A lone tyrosine stands out among the mostly charged and polar residues of a largely helical site on the sigma 54 modulation protein / S30EA ribosomal protein from Gammaproteobacteria. The binder is a nanobody, numbered sequentially along its chain rather than by an antibody scheme. All structures and effects here come from comparing computer predictions, not from measurement.

Target: MHLQINPAQGVTVSEALEGHLRQRLETIERRFGDQLTRIEAYFTDVNGPKGGVNKQCKLEARPRGLDPVAAEHLSENAYDAASGAADRLEKVLDKRFGKLESRS

Starting nanobody: DVQLVESGGGVVQPGGSLRLSCVASGYDFNKYLFGWYRQAPGKEREKVAHIYGEGTTTYADSAKGRFTISRDESKNTVYLQMNSLRPEDTAAYYCRAVEFYTEREYWGQGTLVTVSS

Here is the predicted structure of the unmutated complex.
């Protein structure tokens, strides 16, 4: 499974932030990596000027031969936004592929 | 107290190999990004390789296919295996750790690699 980080909007995606995201995606890679070609990540500073909860991370998972699925999270900092998006993506993928796992 | 200590540099002929080591005493592997950088005389410091918490690696184009970054978590050591060395690989090589959330950088003092006949 490949992680692709697309150009950010108002958020600097440092090497450390990328590393944090990769670590948070480890469970998804372990559980679903054979079924995915890549995950695309988008970071955005929504409503950027006002502080507070303004960092968004969106993750799109690309299953082999199937339509993408996505999850996103908004937080005060990009690290927590990435963590929240990864947690939500895992839940989406669990529903998508968890039923298939239970039949095997 | 956290420390990065590099070793393994030296003089090698073109086509040769070296393995660099970075002992990262006091680091929690899950809280840092680790990487190797190099700086040739008169040039800016540049990325060579990164290793992420889940073990994924990335490389500068100049290193792909010749260099391998790896880690032994039990020894808190990050390695750079350099094969097929060329004179243009001559540089000071630095280990770097970046703490998540704070983005504080920690650098080793560097180890010199010279590739010459």

The starting design, which is the first incumbent, sets its CDR3 residues Phe100, Tyr101 and Glu103 against that tyrosine, the target's Tyr79. The binder's Arg96 forms a salt bridge with target Glu15, and CDR2 lies along target Gly19, Arg22 and Glu26. Each step edits the incumbent and is compared with it.

F100W, in CDR3, is predicted to weaken binding. Phe100 rests on the target's Ala16, His20 and Tyr79, whereas the tryptophan variant has no reliable pose. The larger ring may not fit between them.

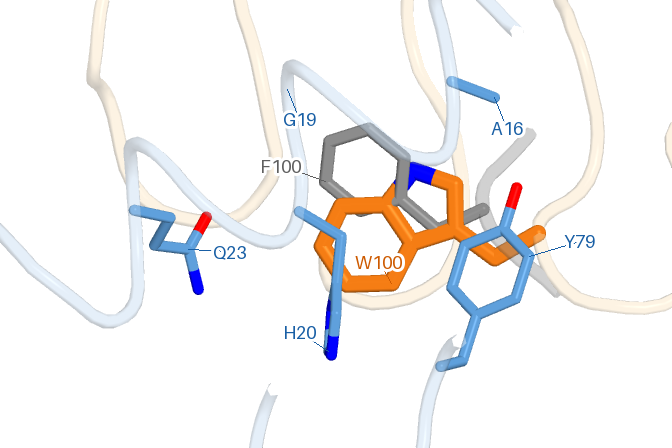
F100W near target Ala16, His20 and Tyr79, with the old side chain gray, the new one orange and target residues blue. The close-ups each come from a single predicted structure, whose polar contacts are dashed; some don't hold up in repeat predictions, and the text doesn't count them.

R96F/F100M is expected to be a much weaker binder, and its placement is uncertain. It removes both the charge that pairs with target Glu15 and the ring at position 100, so either loss could be responsible.

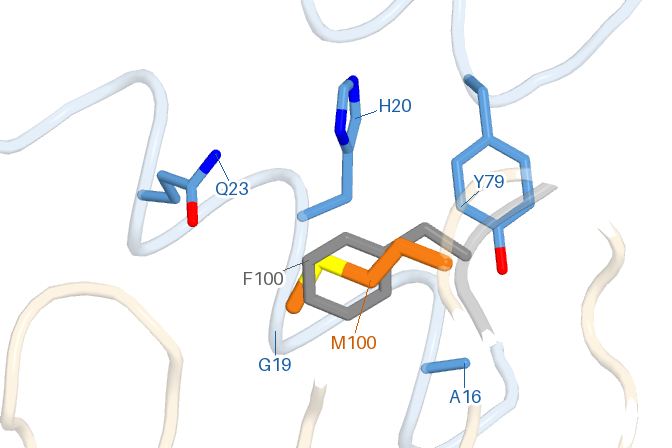
F100M, laid onto the earlier pose, near target Ala16, His20 and Tyr79.

With E103W, predicted binding falls sharply. Glu103 hydrogen-bonds to the target's Ser14 and Tyr79. An indole cannot accept those bonds as a carboxylate does, which may be why no convincing complex emerges.

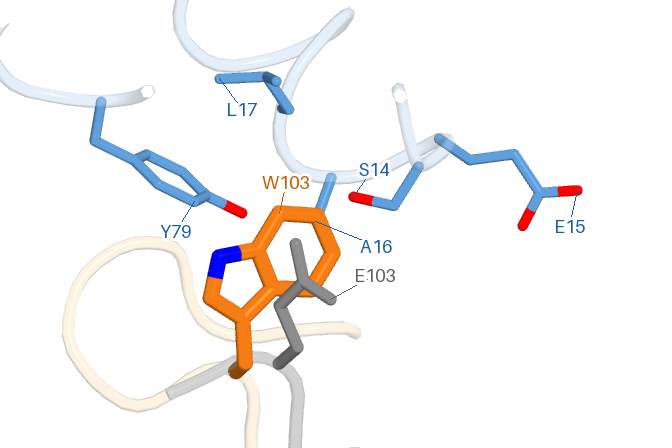
E103W, laid onto the earlier pose, near target Ser14 and Tyr79.

T56H/Y101L is predicted to weaken binding greatly. Thr56 in CDR2 touches target Arg22, while Tyr101 lies against His20, Tyr79 and Asp80 and hydrogen-bonds to Asp80. Leucine cannot make that bond, but with a paired edit and no dependable pose, the cause stays open.

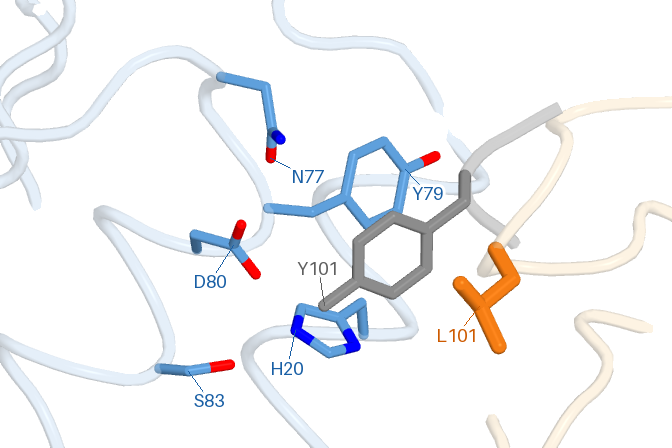
Y101L, laid onto the earlier pose, near target His20, Tyr79 and Asp80.

E54K/E99Q is expected to be a stronger binder and becomes the incumbent. In CDR2, Glu54 only leans on target Glu26, whereas Lys54 hydrogen-bonds to it through the backbone, and Thr56 gains a bond to it too. Position 99 in CDR3 has no lasting contact either way. Shedding negative charge may help near this acidic residue, though neither edit is tested alone.

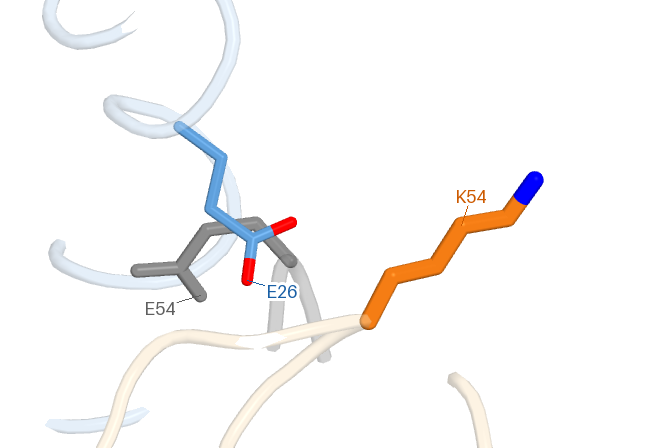
E54K beside target Glu26, with the old binder laid onto the new pose.

The conservative edit E103D weakens predicted binding. Aspartate keeps the hydrogen bonds to target Ser14 and Tyr79 but no longer packs against the tyrosine, probably because it is one carbon shorter. The binder's Thr56 also loses touch with Arg22.

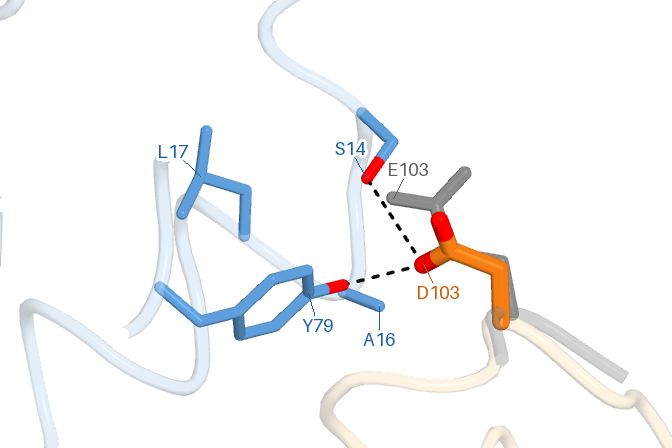
E103D near target Ser14 and Tyr79.

L33F/G53L is expected to be a far weaker binder. In the incumbent, Leu33 of CDR1 touches target Glu15, and the backbone of Gly53 in CDR2 bonds to Gln23. Both edits add bulk, and the variant finds no trustworthy pose to show where the trouble lies.

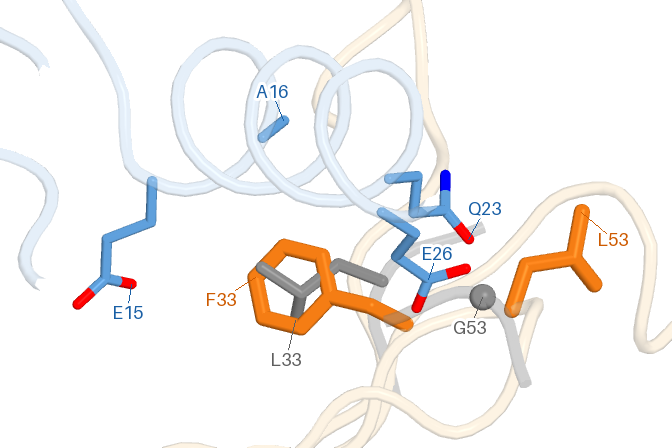
L33F/G53L near target Glu15, Ala16, Gln23 and Glu26.

Y52I/G53T leaves predicted binding about the same, so the incumbent stays. Ile52 keeps the contact with target Gly19 but drops Arg22. Thr53 trades the backbone bond to Gln23 for packing on Gln23 and Glu26 and a hydrogen bond to Glu26. Elsewhere, Lys54 loses its bond to Glu26 and Phe100 its contact with Gly19. Gains and losses appear to cancel.

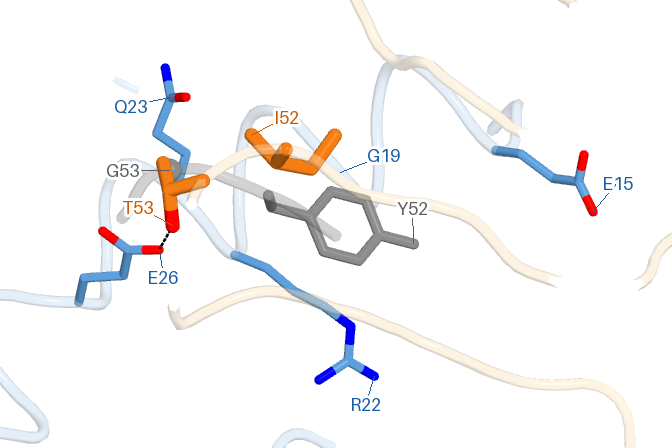
Y52I/G53T near target Gly19, Arg22, Gln23 and Glu26.

For K54W/Y101H, the prediction is much weaker binding, with no settled pose. The pair alters the residue whose backbone holds target Glu26 and the tyrosine that spans His20, Asn77, Tyr79 and Asp80, potentially disturbing both regions at once.

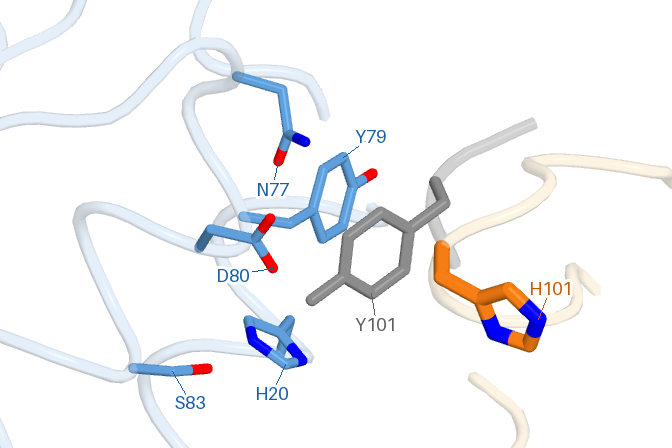
Y101H near target His20, Asn77, Tyr79 and Asp80.

V98P is predicted to weaken binding severely. Val98 in CDR3 covers the target's small Ala16. Proline restricts the backbone and removes an amide hydrogen, so it may distort the loop, although the modelled complex is too uncertain to show this.

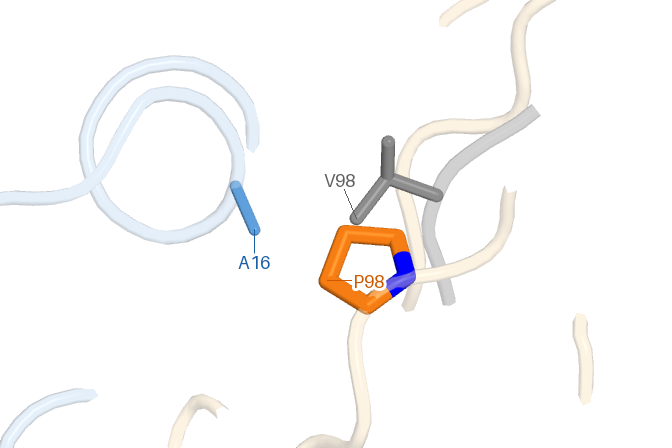
V98P beside target Ala16.

Y101H on its own is expected to be a weaker binder. Histidine still touches target Tyr79 but loses His20, Asn77 and Asp80, including the hydrogen bond. Tyrosine's reach and hydroxyl therefore seem to matter. The drop is smaller than with K54W/Y101H, suggesting that Trp54 adds harm in that pair.

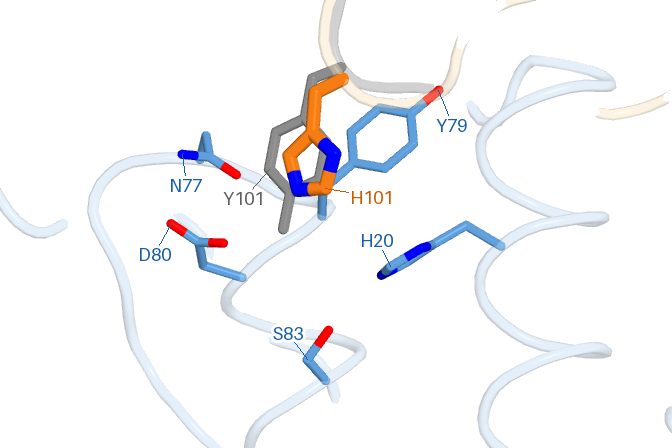
Y101H near target His20, Asn77, Tyr79 and Asp80.

F100D brings a large loss of predicted binding and no credible pose. Phe100 covers target Ala16, Gly19, His20 and Tyr79, a patch where a small charged group would probably give up water and gain little packing in return.

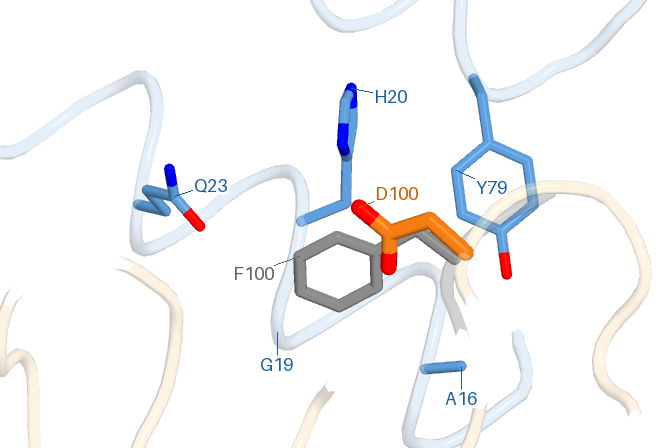
F100D near target Ala16, Gly19, His20 and Tyr79.

G55F, in CDR2, is predicted to strengthen binding and is carried forward. Gly55 only grazes target Glu26, while Phe55 makes a backbone hydrogen bond to it. Since the ring does not form this bond, it may help by settling the loop into a suitable shape.

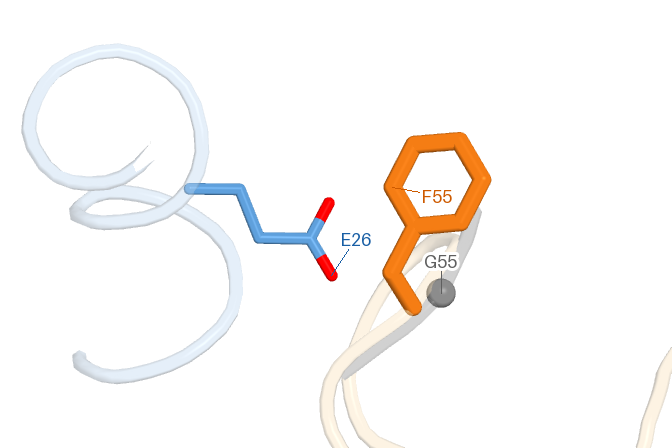
G55F beside target Glu26.

Y52W/E103V is expected to bind far more weakly and cannot be placed with confidence. It enlarges the ring lying on target Gly19 and Arg22 and removes the carboxylate bonded to Ser14 and Tyr79. The latter echoes E103W, but crowding at position 52 could also contribute.

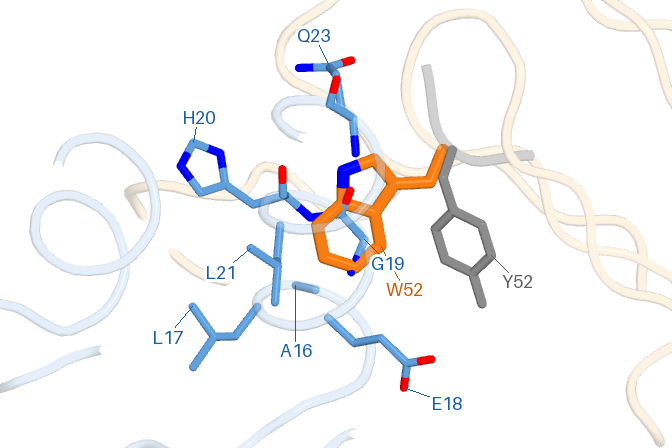
Y52W, laid onto the earlier pose, near target Gly19, His20 and Gln23.

F100L is predicted to weaken binding. Leucine retains target Ala16, His20 and Tyr79 but misses Gly19. Together with the tryptophan and aspartate results, this suggests that the patch needs phenylalanine's size and flat shape as well as its hydrophobicity.

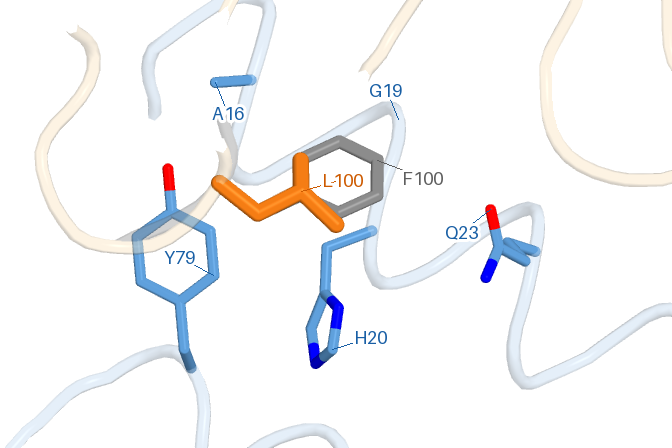
F100L near target Ala16, Gly19, His20 and Tyr79.

L33H/Y101R is expected to be a much weaker binder. It replaces the leucine on target Glu15 and the tyrosine on Asn77, Tyr79 and Asp80. Arginine could in principle pair with Asp80, but no reliable pose supports that, and the two effects cannot be separated.

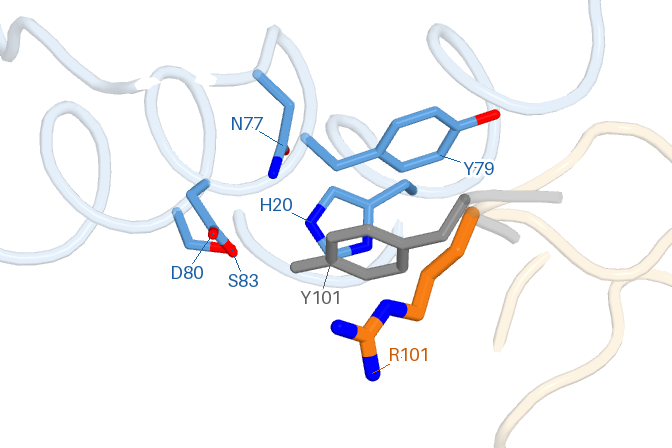
Y101R, laid onto the earlier pose, near target Asn77, Tyr79 and Asp80.

L33F alone is predicted to strengthen binding and joins the incumbent. Phe33 touches target Glu15 as leucine does, so the gain may come from a small shift of the interface. The binder's Tyr52 adds a backbone bond to Gln23 and Phe100 reaches Gln23, while the Thr56 contact with Arg22 and the Phe100 contact with Ala16 lapse. This points to G53L as the likely problem in the earlier pair, although the background has since changed.

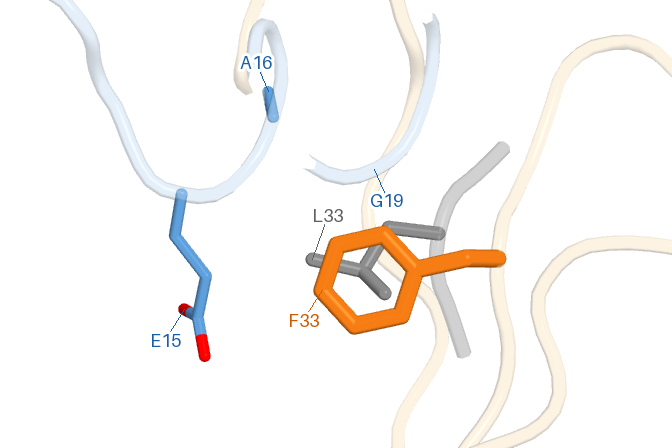
L33F near target Glu15, Ala16 and Gly19.

K54E/E103D is expected to be a stronger binder and takes over as incumbent. Glu54 keeps the backbone bond to target Glu26 and adds a salt bridge with Arg30. Phe55 now reaches Glu29, and Phe100 regains Ala16. Asp103 holds its bonds to Ser14 and Tyr79 but again gives up packing on the tyrosine. Because E103D alone was unfavorable earlier, the salt bridge is a plausible source of the gain, but it is not isolated.

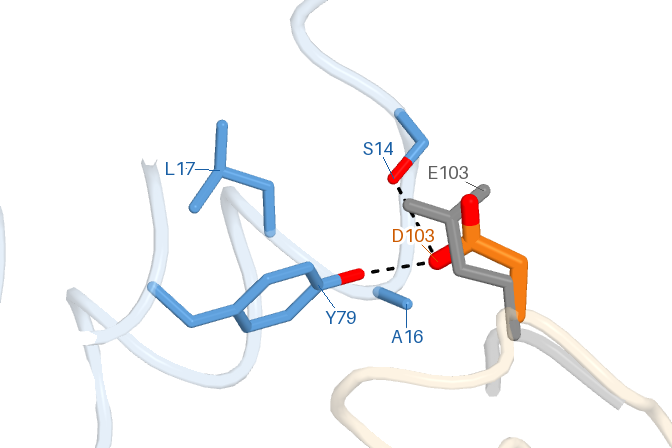
E103D near target Ser14, Ala16 and Tyr79.

This design is the best overall, with a confidently modelled interface and much stronger predicted binding than the start. It carries L33F, G55F, E99Q and E103D, and position 54 is back to glutamate.

Final nanobody: DVQLVESGGGVVQPGGSLRLSCVASGYDFNKYFFGWYRQAPGKEREKVAHIYGEFTTTYADSAKGRFTISRDESKNTVYLQMNSLRPEDTAAYYCRAVQFYTDREYWGQGTLVTVSS

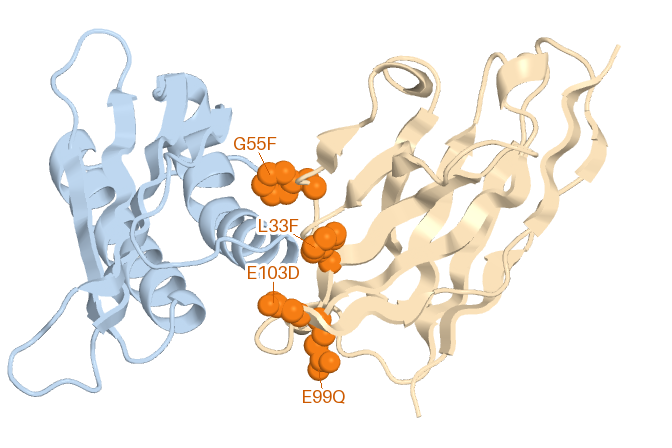
The final complex, with the target pale blue, the binder pale orange and side chains that differ from the start as orange spheres.

Against this target, the predictions favor a CDR3 with phenylalanine at 100 to cover target Ala16, Gly19, His20 and Tyr79, tyrosine at 101 to bond with Asp80, and a carboxylate at 103 for Ser14 and Tyr79. Glutamate wins the only direct comparison with aspartate there. Val98 stays on Ala16, and Arg96 keeps its salt bridge with Glu15, though it is never tested alone.

In the other loops, they favor phenylalanine at 33 beside target Glu15 and Gly19, and a CDR2 that grips Glu26 through backbone bonds from positions 54 to 56. Phenylalanine suits position 55, and glutamate at 54 can then reach Arg30. Positions 52 and 53 tolerate at least one paired change.

The predictions disfavor tryptophan, leucine or aspartate at 100, histidine at 101, tryptophan at 103 and proline at 98. Leucine at 53 and tryptophan at 52 or 54 are also suspect, on the weaker evidence of paired edits.